Redesigning a minibinder for the KH domain of Drosophila Mask

The surface this binder covers is a short helix, the loops at either end of it, and part of the neighbouring sheet, with exposed hydrophobic side chains and backbone bordered by arginines. It belongs to the KH domain of the Drosophila melanogaster ankyrin repeat and KH domain-containing protein Mask.

Target sequence: MTCKKVQVPVNAISRVIGRGGSNINAIRATTGAHIEVEKQGKNQSERCITIKGLTDATKQAHMLI

Starting binder, 81 residues: MSLAERARELDSQFDELVDEAEAILDNPNISPRVRSLATRYLATVRAGRRILKRDVRLGERYNNTAFDMAEAVLDQIEAEQ

Here is the predicted structure of the unmutated complex.
């Protein structure tokens, strides 16, 4: 229903994902949002994270990232 | 989650960690300490990807270690700021 795109520094991606996916999967489970870390070309200093779902789910997922 | 599905998830995570480690190492202004930590981090991620192809449980242990190393790298960067 809603799609949000969030830019994060590439050197923050390990913290967003968390050990074994623990953080990103917890956010998925808690909010119900679909979250994808988009592939980008070399020499990108930021990564795009796409968040899709109901408006409240996407807002909550964005805040938890 | 099946073992095959877990392996694909872990490999996707390793791929993201490679990108992070390479981005850190591509910065010419990082300290020798950060460079040393990030080099070992990248080596562990690459080894984990190779091991994952044959042994998912051992690959997952490498994944756990790689995330711990990533945190140490990032902590060192922040301590120098």
């Amino acid at each position: 229903m809603t799609c949000k795109k969030v830019q994060v520094p590439v050197n923050a991606i390990s913290r967003v994902i968390g050990r074994g996916g623990s953080n990103i999967n917890a956010i998925r489970a808690t909010t119900g949002a679909h979250i994808e870390v988009e592939k980008q070309g070399k020499n990108q200093s930021e990564r795009c994270i796409t968040i899709k779902g109901l408006t409240d789910a996407t807002k909550q997922a964005h805040m938890l990232i | 989650m099946s073992l095959a599905e877990r392996a694909r998830e872990l490999d996707s995570q390793f791929d993201e960690l490679v990108d992070e480690a390479e981005a850190i190492l591509d910065n010419p202004n990082i300290s020798p300490r950060v460079r040393s930590l990030a080099t070992r981090y990248l080596a562990t991620v690459r080894a984990g990807r190779r091991i994952l192809k044959r042994d998912v449980r051992l690959g997952e242990r490498y994944n756990n270690t790689a995330f711990d190393m990533a945190e140490a790298v990032l902590d060192q960067i922040e301590a120098e700021q």

The binder meets the target with its first and third helices. Helix 1 runs across target Ile13, Ser14 and Ile17 and reaches Arg47 on a strand, while helix 3 presents acidic side chains to target Arg15 and Arg19. All structures and binding changes here are computed, and none was measured at the bench. Each design changes the binder and is compared with the baseline, the best design up to that point.

The first design makes the change Glu16Ile in helix 1, where the glutamate lies against target Ile13 and Ile17 and forms a salt bridge with Arg47. Computed binding goes up, and this becomes the baseline. The isoleucine touches all three and also reaches target Val37. A branched hydrocarbon probably suits this largely nonpolar patch better than a carboxylate, which is costly to remove from water.

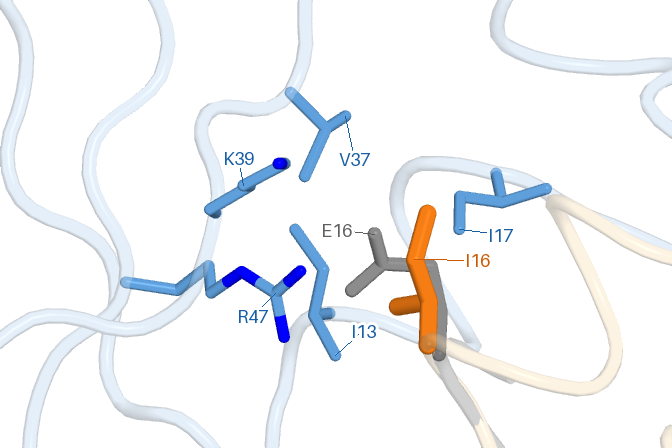
Glu16Ile, with the old side chain in gray, the new one in orange, and target Ile13, Ile17, Val37, Lys39 and Arg47 in blue. These views use one predicted model apiece and draw its polar contacts as dashes; the text goes by what most predictions agree on, which may be fewer bonds.

Glu9Met, Tyr41Val, Asn63Ala and Leu74Ile come together. Binder Glu9 hydrogen-bonds to target Asn25, Tyr41 grazes target Ser14, Asn63 bonds to the backbone of target Gly20, and Leu74 rests on target Asn11 and Arg15. The modelled interaction gets much weaker. The binder can no longer be placed reliably, so there are no new contacts to show which change is responsible.

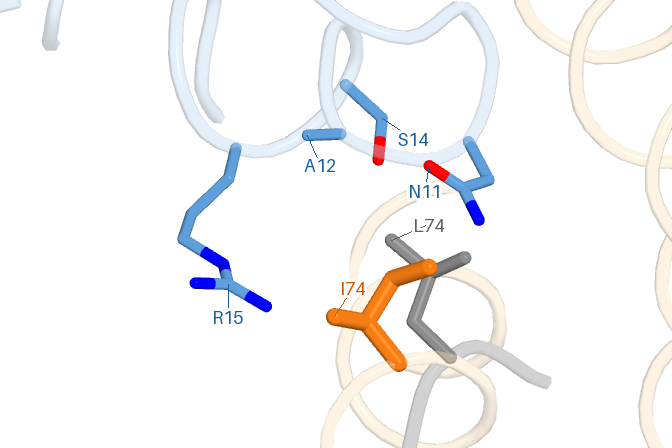
Leu74Ile beside target Asn11, Ala12, Ser14 and Arg15.

Asp19Lys and Glu78His replace two acids that form salt bridges with target Arg47 and Arg15, respectively. The pair is predicted to be very damaging. Lys19 puts a positive charge near target Arg47, and His78 finds no lasting partner. Repulsion added to the loss of both bridges is a plausible cause, though the effects cannot be separated.

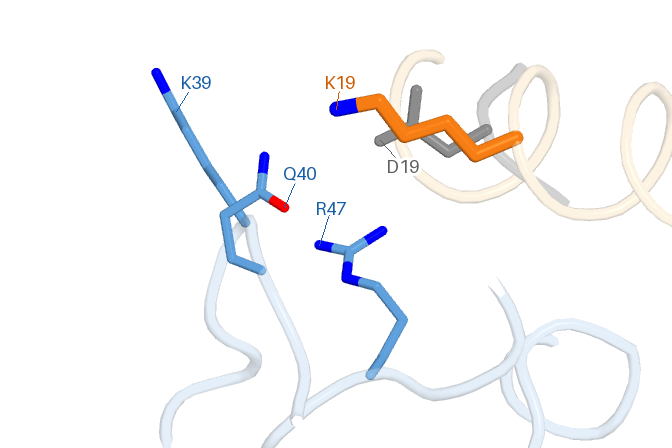
Asp19Lys with target Lys39, Gln40 and Arg47.

Another design combines Glu20Arg with Tyr41Phe. Binder Glu20 sits against target Asn11, Ile13 and Ser14, hydrogen-bonding to both the backbone and side chain of the serine, which Tyr41 only brushes from helix 2. Computed binding falls sharply, and no dependable pose emerges. I suspect position 20, since the exposed amides at the start of a helix generally welcome a carboxylate and offer little to an arginine.

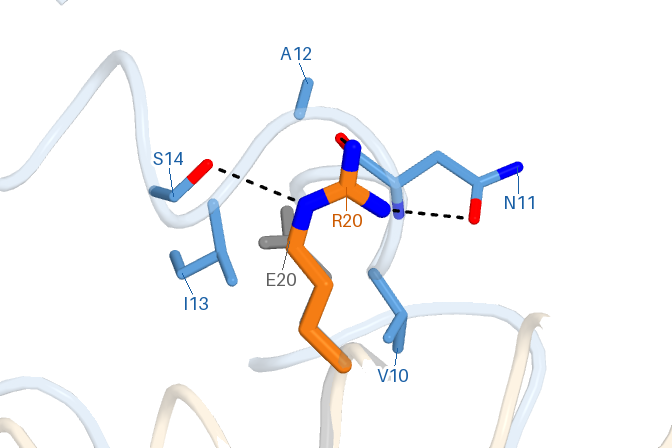
Glu20Arg against the target stretch from Val10 to Ser14.

Gln13Trp and Ile77Arg alter opposite ends of the interface. Binder Gln13 contacts target Ile17 and hydrogen-bonds to the backbone of Gly20, while binder Ile77 hardly reaches target Asn11. Together they are predicted to strengthen binding, and both join Ile16 in the baseline. Trp13 gives up the hydrogen bond but covers target Ile17, Gly20 and Gly21, and Arg77 lies along target Asn11 and bonds to its backbone. Glycines leave the backbone open to a broad ring, and arginine is a long-reaching hydrogen bond donor, so either change could contribute.

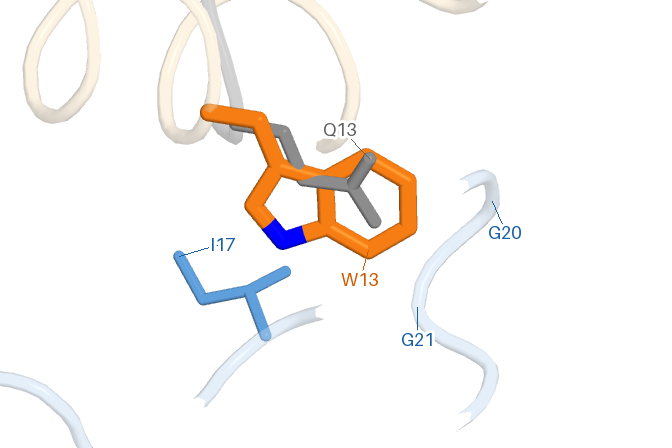
Gln13Trp with target Ile17, Gly20 and Gly21.

Ser36Arg changes a helix 2 residue that has no persistent contact with the target. Computed binding is essentially unchanged, and the baseline keeps its serine. The arginine finds no partner either, presumably because the position lies outside the interface.

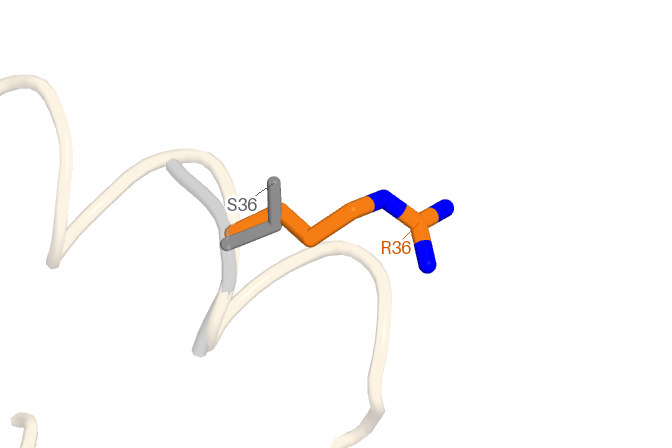
Ser36Arg, with no target residue near enough to draw.

Asp19Glu, Glu71Asp, Arg77Glu and Glu78Asp are made at once. In the baseline, Asp19 pairs with target Arg47, Glu71 and Glu78 pair with target Arg15, and Arg77 holds the backbone of target Asn11. The set is predicted to weaken binding. Glu19 and Asp78 keep their salt bridges, and Glu19 also touches target Gln40, but the shorter Asp71 scarcely reaches target Arg15 and Glu77 disengages. Glutamate cannot donate the hydrogen bond that arginine did, which may account for part of the loss.

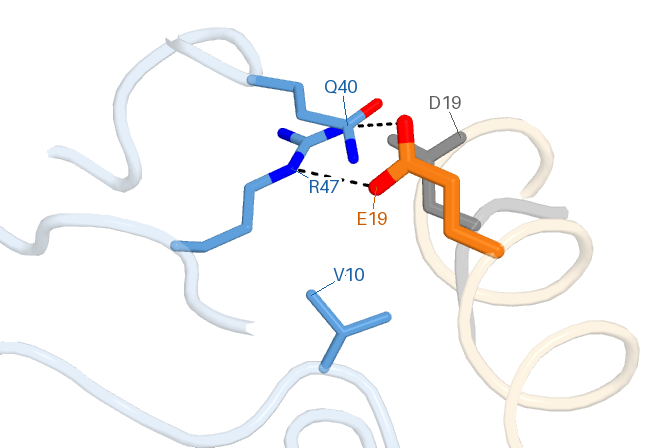
Asp19Glu near target Val10, Gln40 and Arg47.

Glu78Asp on its own shortens one of the acids paired with target Arg15. It is predicted to be tolerated, with no clear gain, and is not kept. Asp78 preserves the salt bridge, although binder Glu71 loses its own. This suggests that the previous decline involved the other changes, and that target Arg15 has acidic partners to spare.

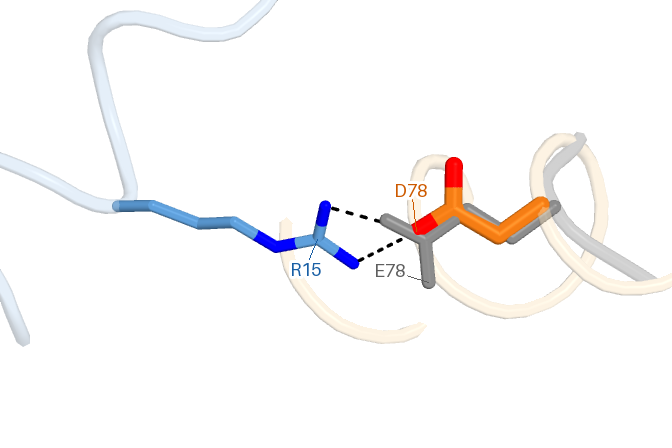
Glu78Asp beside target Arg15.

Glu20Pro replaces a glutamate that, in the current baseline, nestles against target Val10, Asn11 and Ala12 and hydrogen-bonds to the backbone of Ala12, Ile13 and Ser14, as well as the serine hydroxyl. Computed binding drops steeply. The proline touches target Val10 and Ile13 but makes none of those bonds, and binder Arg77 loses its backbone bond too. This single change shows the position's importance in the model. The lost hydrogen bonds are the likely reason, though proline may also distort helix 1.

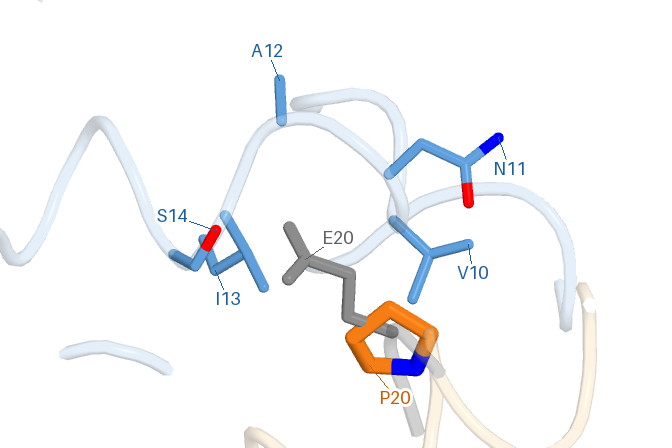
Glu20Pro with target Val10, Asn11, Ala12, Ile13 and Ser14.

Asp19Tyr and Glu20Val exchange adjacent acids, one paired with target Arg47 and the other capping the start of the target helix. The modelled interaction becomes far weaker, with no trustworthy placement of the binder. Valine cannot hydrogen-bond through its side chain, so loss of the cap is a reasonable explanation, but this design does not isolate it.

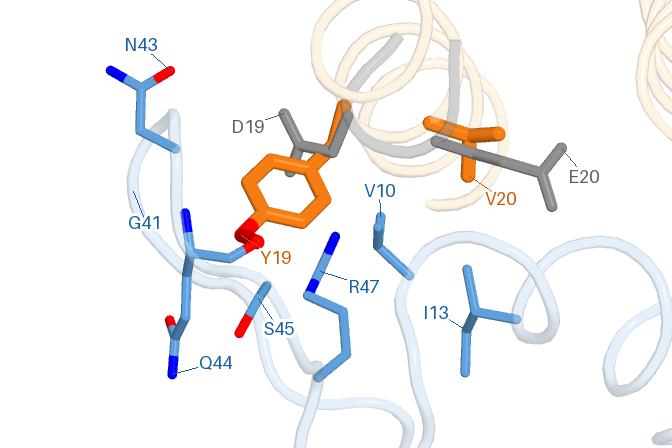
Asp19Tyr and Glu20Val amid target residues including Val10, Ile13 and Arg47.

Ser12Thr, Trp13Tyr, Ile16Ala and Val18Glu all fall in helix 1. Binder Ser12 and Val18 have no regular target contact, Trp13 covers the target's glycine loop, and Ile16 occupies the nonpolar patch. Computed binding stays about level, and the baseline stands. Tyr13 keeps the tryptophan's contacts, Thr12 picks up target Lys39, and Glu18 remains unengaged. Ala16 still touches target Ile13 and Arg47 but loses Ile17 and Val37. Either the isoleucine's bulk is dispensable or the other changes compensate.

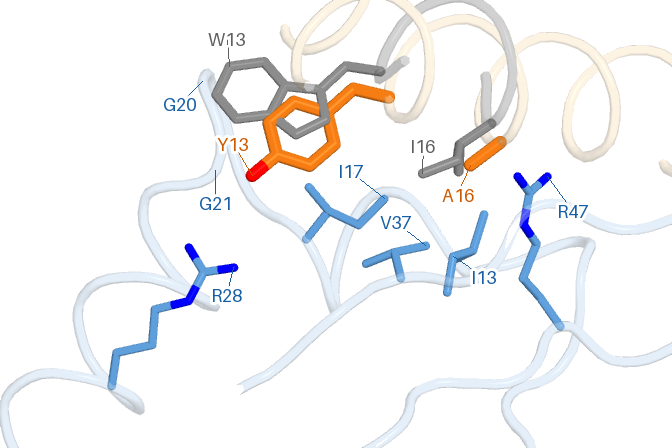
Trp13Tyr and Ile16Ala with target residues including Ile13, Ile17, Gly20, Gly21 and Val37.

Asp19Asn, Glu20Lys, Asp75Tyr and Arg77Lys involve both interface helices. The old residues supply, in order, a salt bridge to target Arg47, the helix cap, a salt bridge to target Arg15 and the backbone bond to target Asn11. This is predicted to weaken binding severely, and the pose is too uncertain to interpret. Removing three acids and adding a positive charge probably suits this arginine-rich surface poorly, especially at the cap.

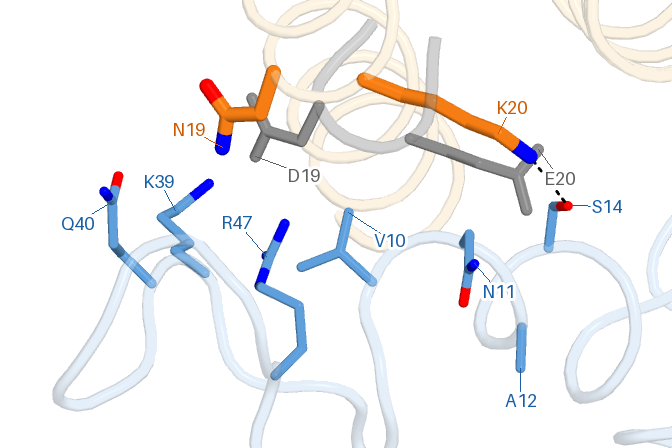
Glu20Lys and Asp19Asn near target residues including Asn11, Ser14 and Arg47.

Trp13Gln and Arg77Ile restore two starting residues, alongside Ile16Ala and Asp75Asn. In the baseline, Trp13 and Ile16 flank target Ile17, Arg77 bonds to target Asn11, and Asp75 pairs with target Arg15. Computed binding goes down a long way. Gln13 touches only target Ile17, Ala16 only target Ile13, and Ile77 nothing consistently, while Asn75 hydrogen-bonds to target Arg15. Alanine was tolerated with an aromatic at position 13 and Arg77 in place, so the decline may reflect losing those supports as well.

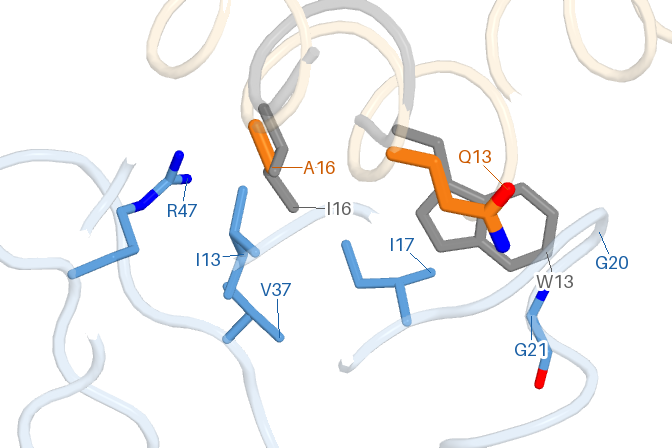
Ile16Ala and Trp13Gln with target Ile13, Ile17, Gly20, Gly21, Val37 and Arg47.

Trp13Leu, Glu20Arg, Leu74Met and Arg77Ser replace the ring on the glycine loop, the capping acid, a leucine against target Ala12 and Arg15, and the arginine on target Asn11. The combination is predicted to be highly damaging. Leu13 retains only target Gly20, Met74 just skims target Arg15, and Ser77 makes no stable contact. Arg20 still hydrogen-bonds to target Ser14, but it lacks the backbone bonds and sits close to target Arg15, where repulsion probably compounds the thinner packing.

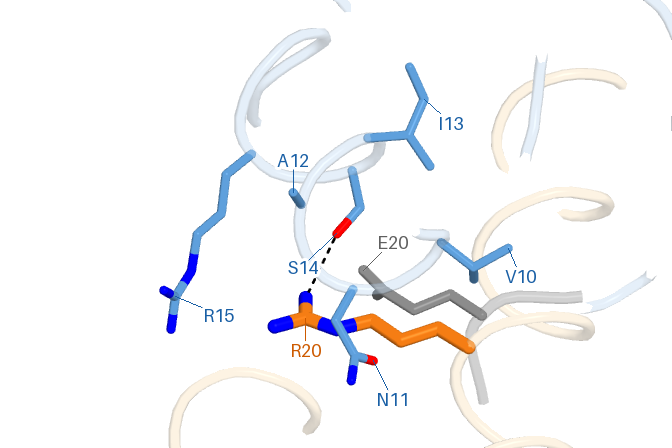
Glu20Arg alongside target residues Val10 through Arg15.

Trp13Tyr and Arg77Val revisit the residues on the target's glycine loop and on its Asn11. The modelled interaction gets weaker. Tyr13 touches target Ile17 and Gly21 but not Gly20, Val77 loses hold of target Asn11, and binder Glu20 loses its contacts with target Ala12. Since tyrosine was tolerated earlier, in different company, the missing arginine is the likelier cause.

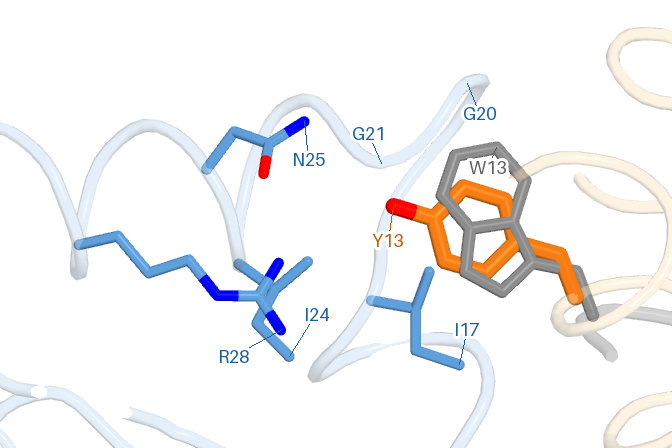
Trp13Tyr with target residues including Ile17, Gly20 and Gly21.

Leu17His, Asp19Ser, Glu20Val and Leu74Tyr make up another design. Binder Leu17 leans on target Ser14, Asp19 pairs with target Arg47, Glu20 caps the target helix, and Leu74 contacts target Ala12 and Arg15. Computed binding is far lower, and the complex has no well-defined arrangement. This fits every other replacement of Glu20, although the accompanying changes may add to the damage.

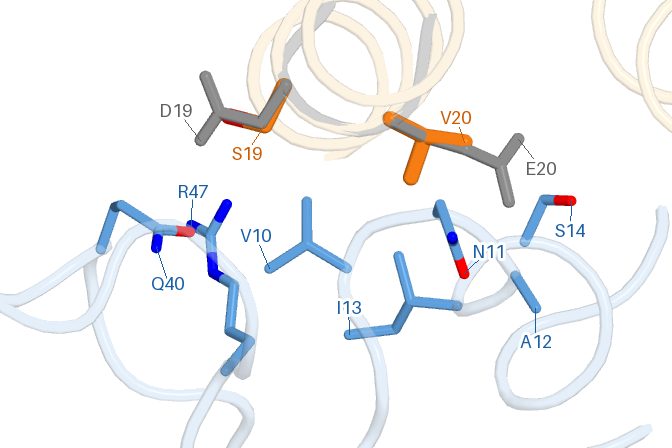
Glu20Val and Asp19Ser laid onto the baseline's pose, with target Val10 through Ser14, Gln40 and Arg47.

Asp15Glu, Asp19Tyr, Asp75Asn and Glu78Asp alter four acids, the first two paired with target Arg47 and the others with target Arg15. The set is predicted to be advantageous and becomes the baseline. Glu15 and Asp78 keep their salt bridges, Asn75 hydrogen-bonds to target Arg15, and Tyr19 trades its bridge for contact with target Gln40. Each arginine thus retains an acidic partner, which may free neighbouring positions for other interactions, but no single change can take the credit. The outcome also suggests that Glu20Val was the main problem when it accompanied Asp19Tyr.

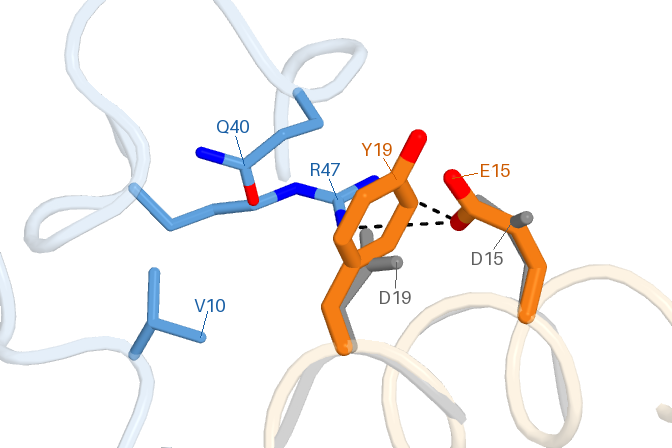
Asp19Tyr and Asp15Glu with target Val10, Gln40 and Arg47.

That design is the best overall, carrying Gln13Trp, Asp15Glu, Glu16Ile, Asp19Tyr, Asp75Asn, Ile77Arg and Glu78Asp. Its interface is modelled with confidence, and its predicted binding is far stronger than that of the starting binder.

Final sequence: MSLAERARELDSWFEILVYEAEAILDNPNISPRVRSLATRYLATVRAGRRILKRDVRLGERYNNTAFDMAEAVLNQRDAEQ

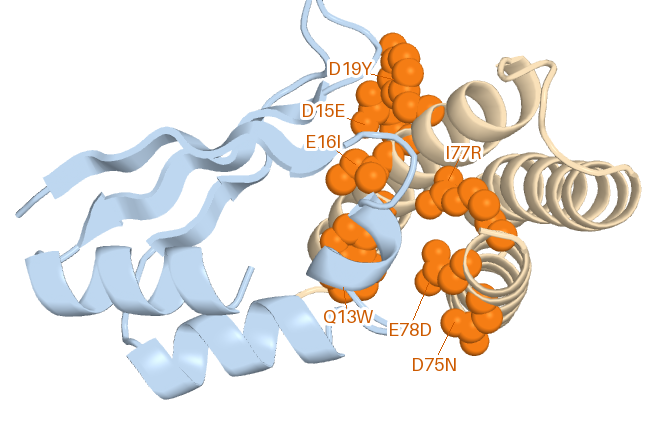
The whole final complex, with the target in pale blue, the binder in pale orange, and side chains that differ from the start as orange spheres.

Above all, the predictions favor glutamate at binder position 20, hydrogen-bonded to the start of the target helix. Every design that replaces it fares far worse, although only proline was tried alone. They also favor an aromatic at 13 over the target's glycine loop, a nonpolar residue such as isoleucine at 16 against target Ile13, Ile17 and Val37, and arginine at 77 reaching the backbone of target Asn11. The evidence for 13 and 77 comes only from combined changes.

Around this core, the preferred design keeps an acid for each target arginine: binder Glu15 for Arg47, binder Asp78 for Arg15, and binder Asp68 for Arg19. Binder Phe67 lies across target Ser14, Ile17, Gly18 and Arg19, but neither it nor Asp68 was varied, so their importance is inferred from contacts alone. Binder positions 19 and 75 can accept neutral side chains that pack or hydrogen-bond. The predictions argue against placing positive charge at 19 or 20, giving up the helix cap, or trimming the side chains at 13, 16 and 77 together.